Researcher: The target is alanine--tRNA ligase from Flavobacteriaceae, possibly just one domain of it: MLKDKAGTIKNELKQELNDINGIKFLAKKLDLDAGGLKDVAFELGSQFKNLFLLLATEQNGKALLSCYISKELVASKDLNAGQVVRELGKHIQGGGGGQPFFATAGGKNPSGISDALEAAKEFVK

The starting minibinder is: SDYLERKYEEKVRDIFDFALNFFSKFAKDGNFTKEDMEFIFELVKLHAKMQLEELEELIEKELQ

Co-folded model of the target and the binder:
Amino acid sequence: MLKDKAGTIKNELKQELNDINGIKFLAKKLDLDAGGLKDVAFELGSQFKNLFLLLATEQNGKALLSCYISKELVASKDLNAGQVVRELGKHIQGGGGGQPFFATAGGKNPSGISDALEAAKEFVK
Amino acid sequence: SDYLERKYEEKVRDIFDFALNFFSKFAKDGNFTKEDMEFIFELVKLHAKMQLEELEELIEKELQ
């Protein structure tokens, strides 16, 4: 039941990827928890190369951001998901960190999610 | 053993810094609640699980 929801979301996201400077980019708010965002991100990462995802959710009045960046982009474009979520976490009054290929931020201000999603595009230009 | 010890120390430090970063942000507004603590703890647990899984993979590679 819960996996069916994540599976449906995964299929929808595949259709929404945008090519920006050779990067398959998507920034989107989803109705999943932190584990769900991670699972969706890594599943898409297994199916697509040159992927940059910024996924967000609101759970119990808190905001979450998860960033996935394909390892080849980390190396070739000097991108770092940890840095991305620390910068974008400012929009949600939060902090974060993680690995260069996957990182998470959490904050108290879910109304800042839309600003964080919009700002994510600046990392792939 | 020095390589694996350094990787272990790096993972532990990373987890600690992750937790401190959240504490610093949530404590700033002066309205730090039990729900804030629970939220931070769950994120730290998820992050720590990822770090430990990476360490397990490194250990298996070194034991080949």
């Amino acid at each position: 039941m819960l996996k069916d929801k994540a599976g449906t979301i995964k299929n929808e996201l595949k259709q929404e990827l945008n090519d920006i400077n050779g990067i398959k980019f998507l920034a989107k708010k989803l109705d999943l928890d932190a584990g769900g965002l991670k699972d969706v991100a890594f599943e898409l990462g297994s199916q697509f190369k040159n992927l940059f995802l910024l996924l967000a959710t609101e759970q119990n009045g808190k905001a979450l951001l998860s960033c996935y960046i394909s390892k080849e982009l980390v190396a070739s474009k000097d991108l770092n998901a940890g840095q991305v979520v620390r910068e974008l976490g400012k929009h949600i009054q939060g902090g974060g960190g993680g690995q260069p290929f996957f990182a998470t931020a959490g904050g108290k201000n879910p109304s800042g999610i839309s600003d964080a999603l919009e700002a994510a595009k600046e990392f792939v230009k | 053993s020095d390589y694996l010890e350094r990787k272990y120390e790096e993972k532990v430090r990373d987890i600690f810094d992750f937790a401190l970063n959240f504490f610093s942000k949530f404590a700033k507004d002066g309205n730090f609640t039990k729900e804030d603590m629970e939220f931070i703890f769950e994120l730290v647990k998820l992050h720590a699980k990822m770090q430990l899984e990476e360490l397990e993979e490194l250990i298996e590679k070194e034991l080949q």

Modeller: All the structures and binding effects we discuss are computed predictions, not measurements.

Researcher: True or false: the binder mutations L46→Q/Q51→N are predicted to cost some binding.

Modeller: False; predicted binding is retained. In the binder's second helix, Q46 keeps leucine's contact with target K38 but loses target A34, while N51 preserves the hydrogen bond to target Q99. The starting design remains our reference.

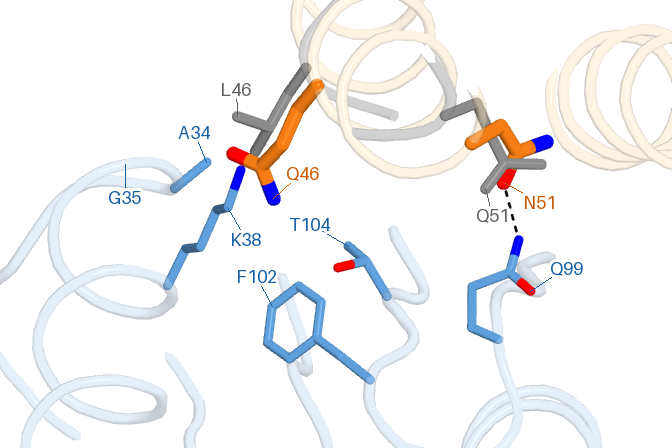
Binder L46→Q/Q51→N near target A34, K38 and Q99, with old side chains gray, new ones orange and target residues blue. In every panel, a dashed line is a polar contact in that particular model; the text goes by what most predictions agree on, which may be fewer bonds.

Researcher: Is the F22→L variant modelled as a stronger or weaker binder than the reference?

Modeller: Far stronger in the prediction, and it becomes the reference. In the first helix, leucine keeps target G95 and G106 but gives up G96 and A105. The hydrogen bond to target Q99 also passes from binder Q51 to E54. Glycines leave the target's backbone exposed, and leucine may fit against it more easily than a rigid ring.

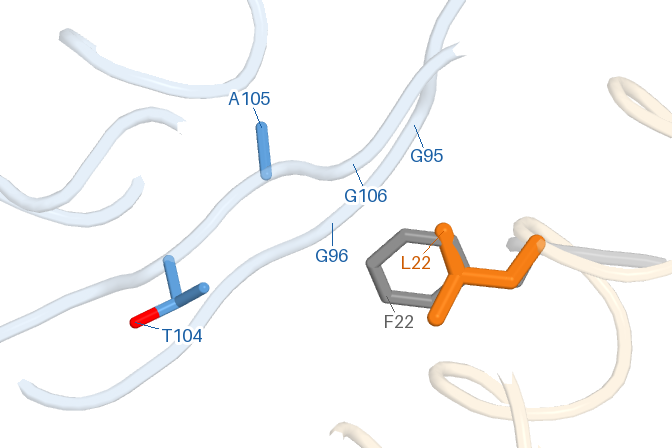
Binder F22→L beside target G95, G96, A105 and G106.

Researcher: Should L22→G/Q51→H be considered a downgrade?

Modeller: Yes, a large predicted downgrade. The binder cannot be placed reliably, so there are no new contacts to interpret. Glycine removes the side chain that meets target G95 and G106 and may loosen the helix, though H51 could contribute too.

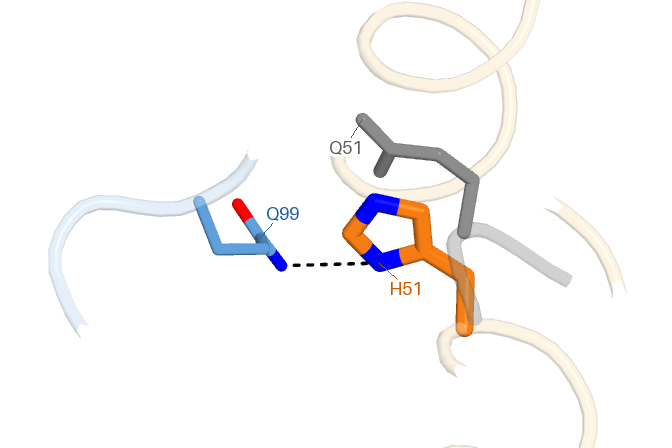
Binder Q51→H beside target Q99.

Researcher: Judge N21→T/M50→Q: does predicted binding drop?

Modeller: Yes, it drops. T21 touches target G95 but lacks asparagine's hydrogen bond to the G96 backbone. Q50 trades methionine's packing against target K38, F42, Q99 and F102 for a hydrogen bond to K38. Either loss could matter.

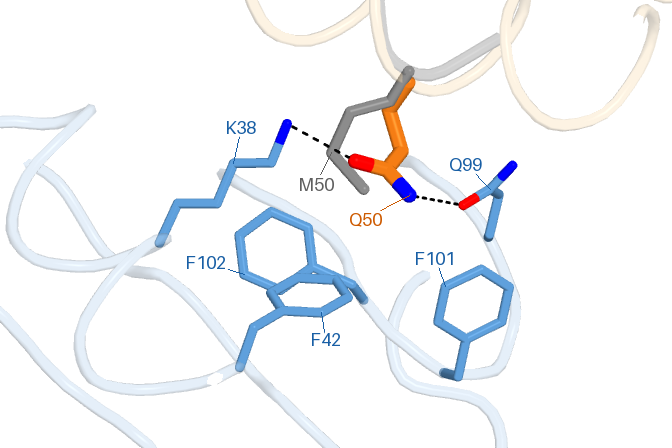
Binder M50→Q among target K38, F42, Q99 and F102.

Researcher: Summarise what F18→Y/N21→S does.

Modeller: It enhances predicted binding, and both mutations enter the reference. Y18 lies against target G96 and G97 as phenylalanine does, and adds a hydrogen bond to target T104. The smaller S21 preserves the bond to the target's G96 backbone. Tyrosine's hydroxyl is a plausible source of the gain, but the pair shares the credit.

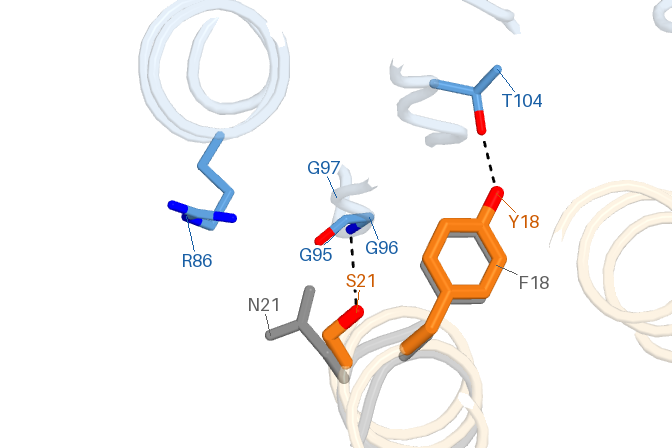
Binder F18→Y/N21→S near target G96, G97 and T104.

Researcher: True or false: F26→D/E54→S is expected to cost binding.

Modeller: True, and the predicted loss is large. The F26 ring rests against target K62, G106, G107 and K108, whereas aspartate only grazes K108, and the backbone hydrogen bonds to that lysine disappear. S54 loses the bond to target Q99. I suspect the missing ring most, though it is not tested alone.

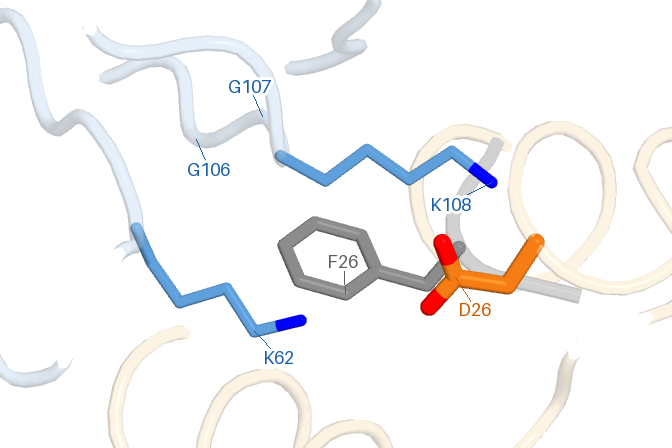
Binder F26→D beside target K62, G106, G107 and K108.

Researcher: Does E35→K make a stronger or weaker predicted binder?

Modeller: Neither; it is modelled about on par with the reference, which stays. Both side chains only brush target K62 from the second helix, which may be why reversing the charge matters so little.

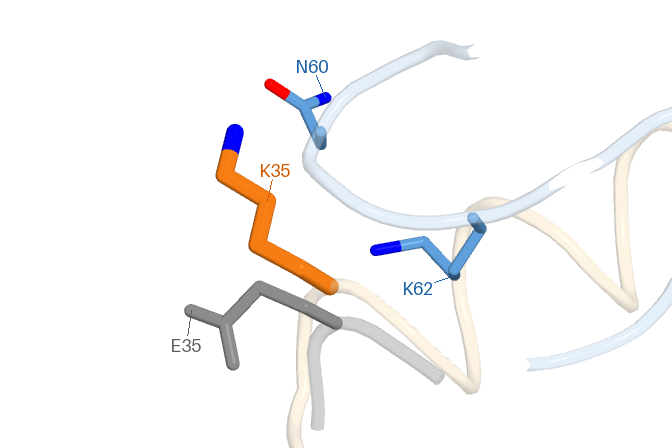
Binder E35→K near target N60 and K62.

Researcher: Would you call E35→S/M50→N a downgrade?

Modeller: No, essentially a lateral move in the prediction, and it is not kept. S35 gains a hydrogen bond to target K62. N50 replaces methionine's packing with a hydrogen bond to target K38 and a backbone hydrogen bond with Q99. The polar gains may offset the lost nonpolar contact.

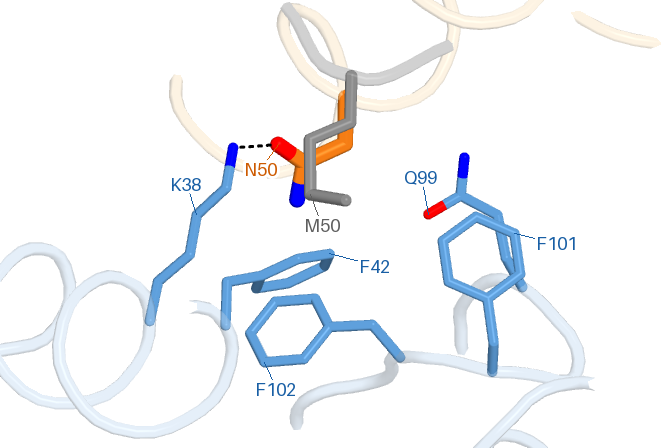
Binder M50→N among target K38, F42, Q99 and F102.

Researcher: Judge N31→Y/L43→F: does modelled binding fall?

Modeller: Yes, steeply, and no dependable bound structure emerges. In the reference, loop residue N31 makes a backbone hydrogen bond with target K108, and L43 sits against target L64. Bulky rings might disturb the loop or crowd the interface, but that is conjecture.

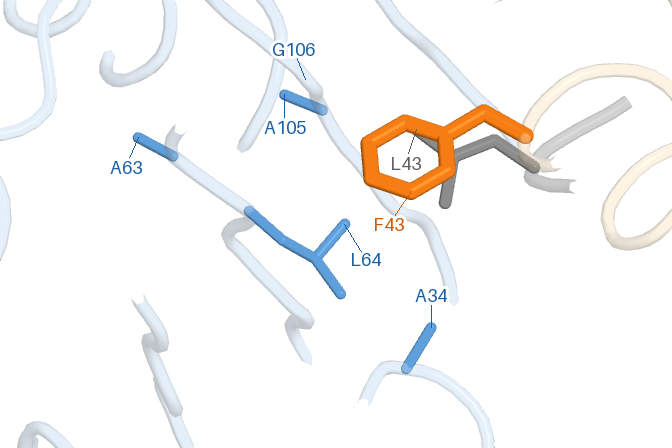
Binder L43→F near target A34, L64 and G106.

Researcher: Sum up the consequence of L22→F.

Modeller: Reduced predicted binding. The ring adds target G96 to leucine's contacts, but binder F26 loses its backbone hydrogen bond with target K108, and binder Y18 shifts its bond to the backbone of target T104. The extra bulk seems to unsettle its neighbours. Leucine is now favored over phenylalanine in two backgrounds.

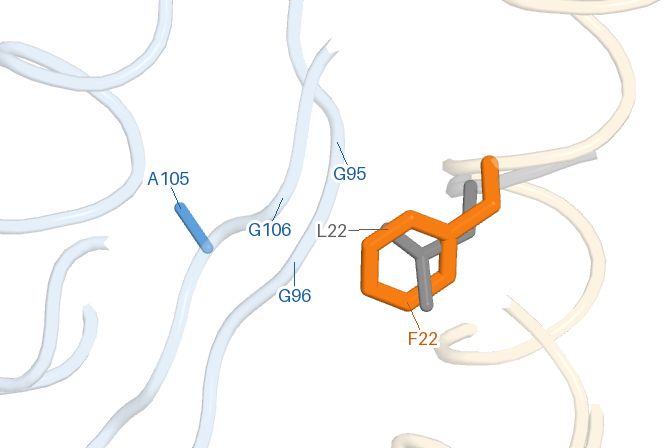
Binder L22→F beside target G95, G96 and G106.

Researcher: True or false: F39→M/L43→V would lower predicted binding.

Modeller: True, by a wide margin. In the second helix, M39 keeps target K62 but loses G106, while V43 keeps target L64 and adds T104. Binder S21 also loses its bond to target G96, and binder F26 its contact with target K62. The original pair may help seat both helices.

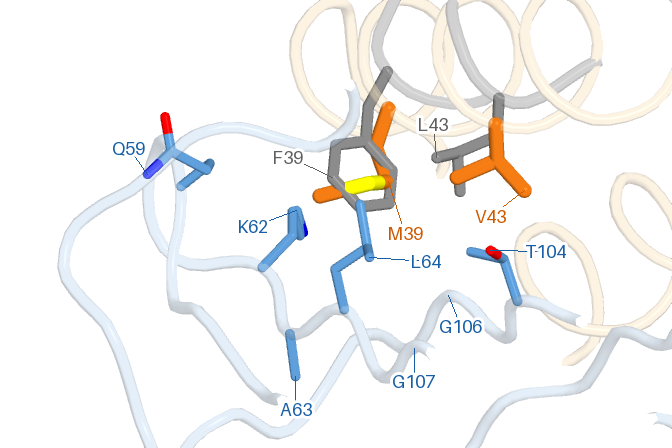
Binder F39→M/L43→V near target K62, L64, T104 and G106.

Researcher: Is N31→Q/E54→T expected to bind more strongly or more weakly?

Modeller: Neither; it is predicted to roughly match the reference, which stands. Q31 loses the backbone hydrogen bond with target K108, while T54 still bonds to target Q99. That loop contact appears dispensable here.

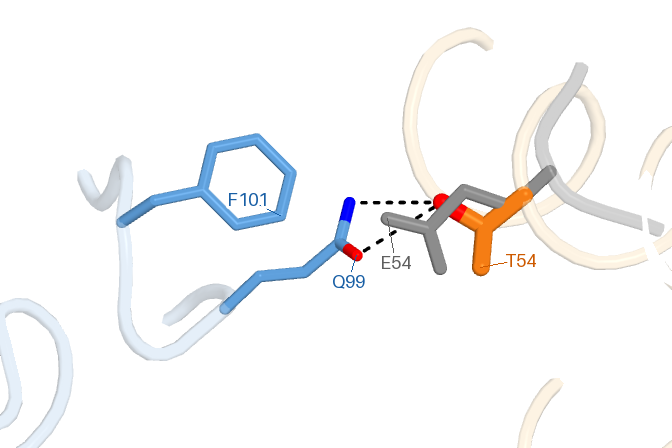
Binder E54→T near target Q99 and F101.

Researcher: Does Y18→F/L46→K count as a downgrade?

Modeller: Yes, a predicted downgrade. Without the hydroxyl, F18 still meets target G96 and G97 but cannot bond to T104. K46 keeps target A34 and loses target K38, perhaps because the positive charges repel. The effects cannot be separated.

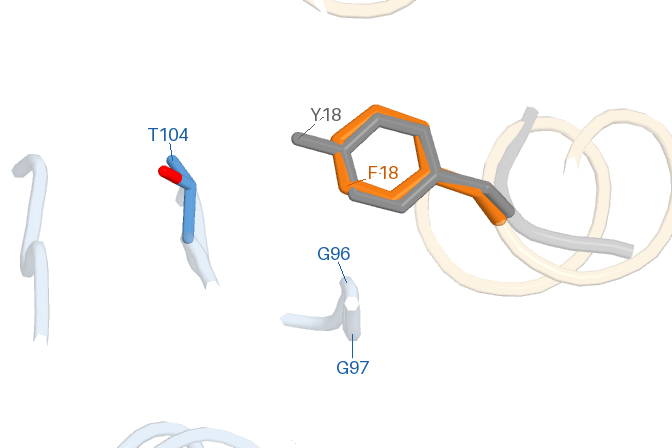
Binder Y18→F beside target G96, G97 and T104.

Researcher: Judge S21→H/H47→L: does computed binding drop?

Modeller: Yes, it drops. H21 keeps the hydrogen bond to the target's G96 backbone and adds contact with G95, while L47 scarcely reaches target G98, where histidine rests in the reference. These mixed changes do not clearly explain the decline.

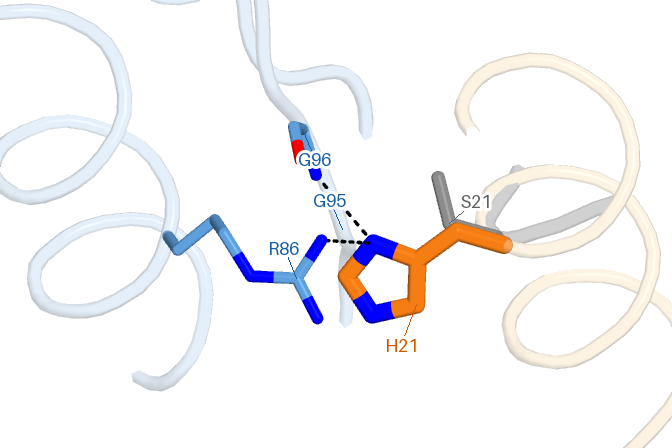
Binder S21→H near target R86, G95 and G96.

Researcher: Summarise the effect of D36→Y/F39→E.

Modeller: Greatly reduced predicted binding, with no trustworthy placement of the binder. Tyrosine cannot make D36's salt bridges to target K62 and K108, and glutamate removes the ring lying against target K62 and G106. An acid at binder position 39 apparently cannot make up for those losses.

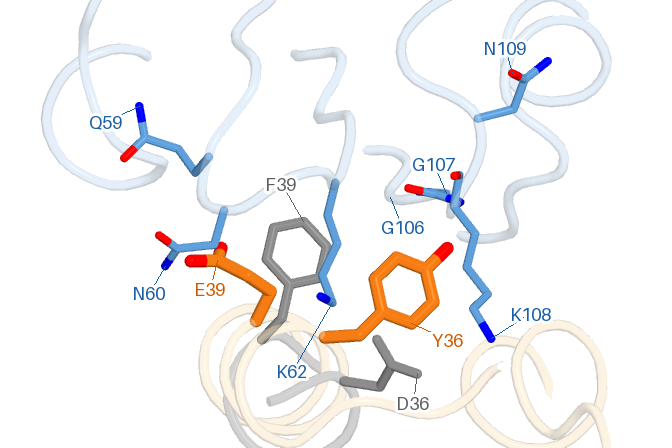
Binder D36→Y/F39→E, laid onto the reference's pose, near target K62, G106 and K108.

Researcher: True or false: S21→P/F26→V is predicted to sacrifice binding.

Modeller: True, the predicted loss is severe. P21 loses the bond to target G96 and may distort the first helix. V26 retains only target K62 from the ring's broad footprint. Binder D29 also loses its salt bridge, and N31 its backbone bond, with target K108.

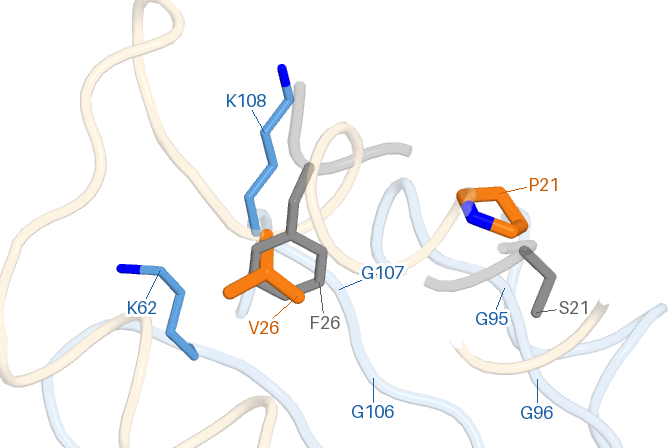
Binder S21→P/F26→V near target K62, G96, G106 and K108.

Researcher: Is K25→A/L46→F a stronger or weaker predicted binder than the reference?

Modeller: Stronger, as modelled, and it becomes the reference. A25 touches target G94 as lysine does. F46 keeps target A34 and K38 and adds G35, so the ring may cover that helical surface better. Binder S21 gains target G95, although binder H47 and M50 lose target G98 and F42, respectively. Neither mutation can be credited alone.

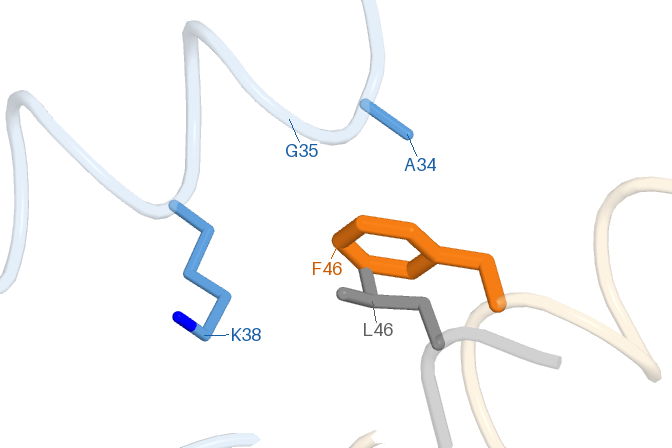
Binder L46→F beside target A34, G35 and K38.

Researcher: Should we regard E54→H as a downgrade?

Modeller: No, a predicted lateral move, and it is not carried forward. In this reference E54 only skims target Q99 and F101, and histidine makes no lasting contact, so there seems little to lose.

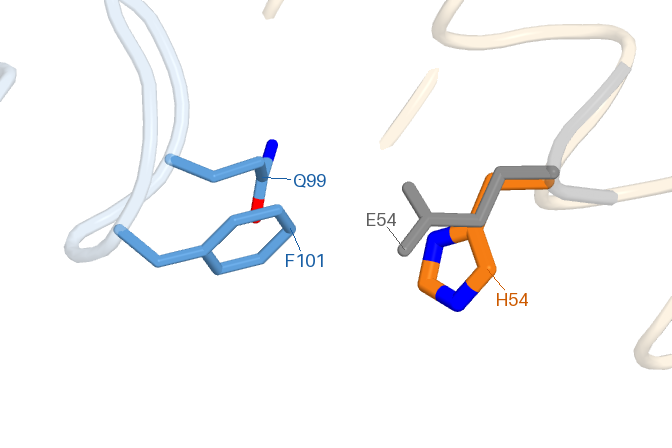
Binder E54→H near target Q99 and F101.

Researcher: Judge Q51→E/E54→H: does expected binding drop?

Modeller: No, it holds steady in the prediction, and the reference is unchanged. E51 keeps the hydrogen bond to target Q99 and also leans against it, while H54 now meets target Q99 and F101. The added contact brings no evident benefit.

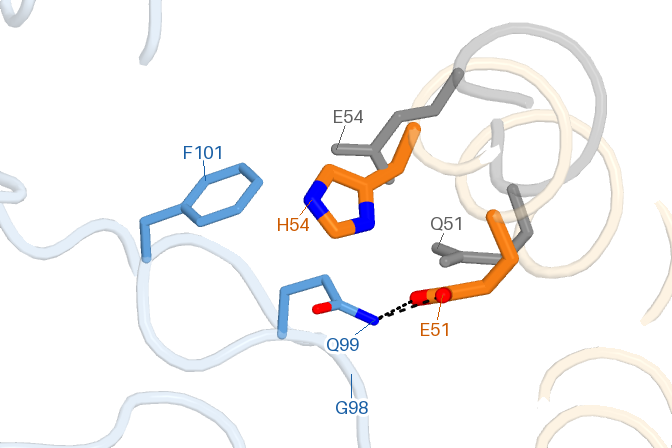
Binder Q51→E/E54→H near target G98, Q99 and F101.

Researcher: Which design is best overall?

Modeller: The one carrying F18→Y/N21→S/F22→L/K25→A/L46→F. It is predicted to bind far better than the start, with a confidently modelled interface: SDYLERKYEEKVRDIFDYALSLFSAFAKDGNFTKEDMEFIFELVKFHAKMQLEELEELIEKELQ

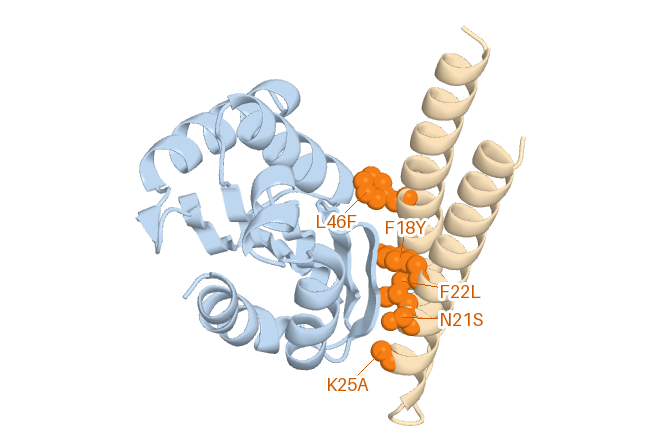
The whole final complex, with the target pale blue, the binder pale orange and side chains that differ from the start as orange spheres.

Researcher: What does this target want from a binder?

Modeller: The predictions favor a close fit to its glycine-rich strands. On the binder's first helix, the clearest preference is leucine over phenylalanine at 22. Around it, they favor a tyrosine at 18 that bonds to target T104, a small polar residue at 21 that bonds to the target's G96 backbone, and phenylalanine at 26 spanning target K62 and G106 to K108.

Binder acids D29 and D36 complement the target's K62 and K108 patch, with nonpolar binder F39 and L43 alongside. A ring at binder 46, against the target's helix, is favored together with alanine at 25. Binder positions 35, 51 and 54 tolerate several polar side chains.

The predictions disfavor variants that strip the rings from binder 26 or 39, put glycine or proline in the first helix, resize L43, replace D36 with tyrosine or bring a lysine up to target K38. Those warnings all come from paired mutations, so each residue's share remains uncertain.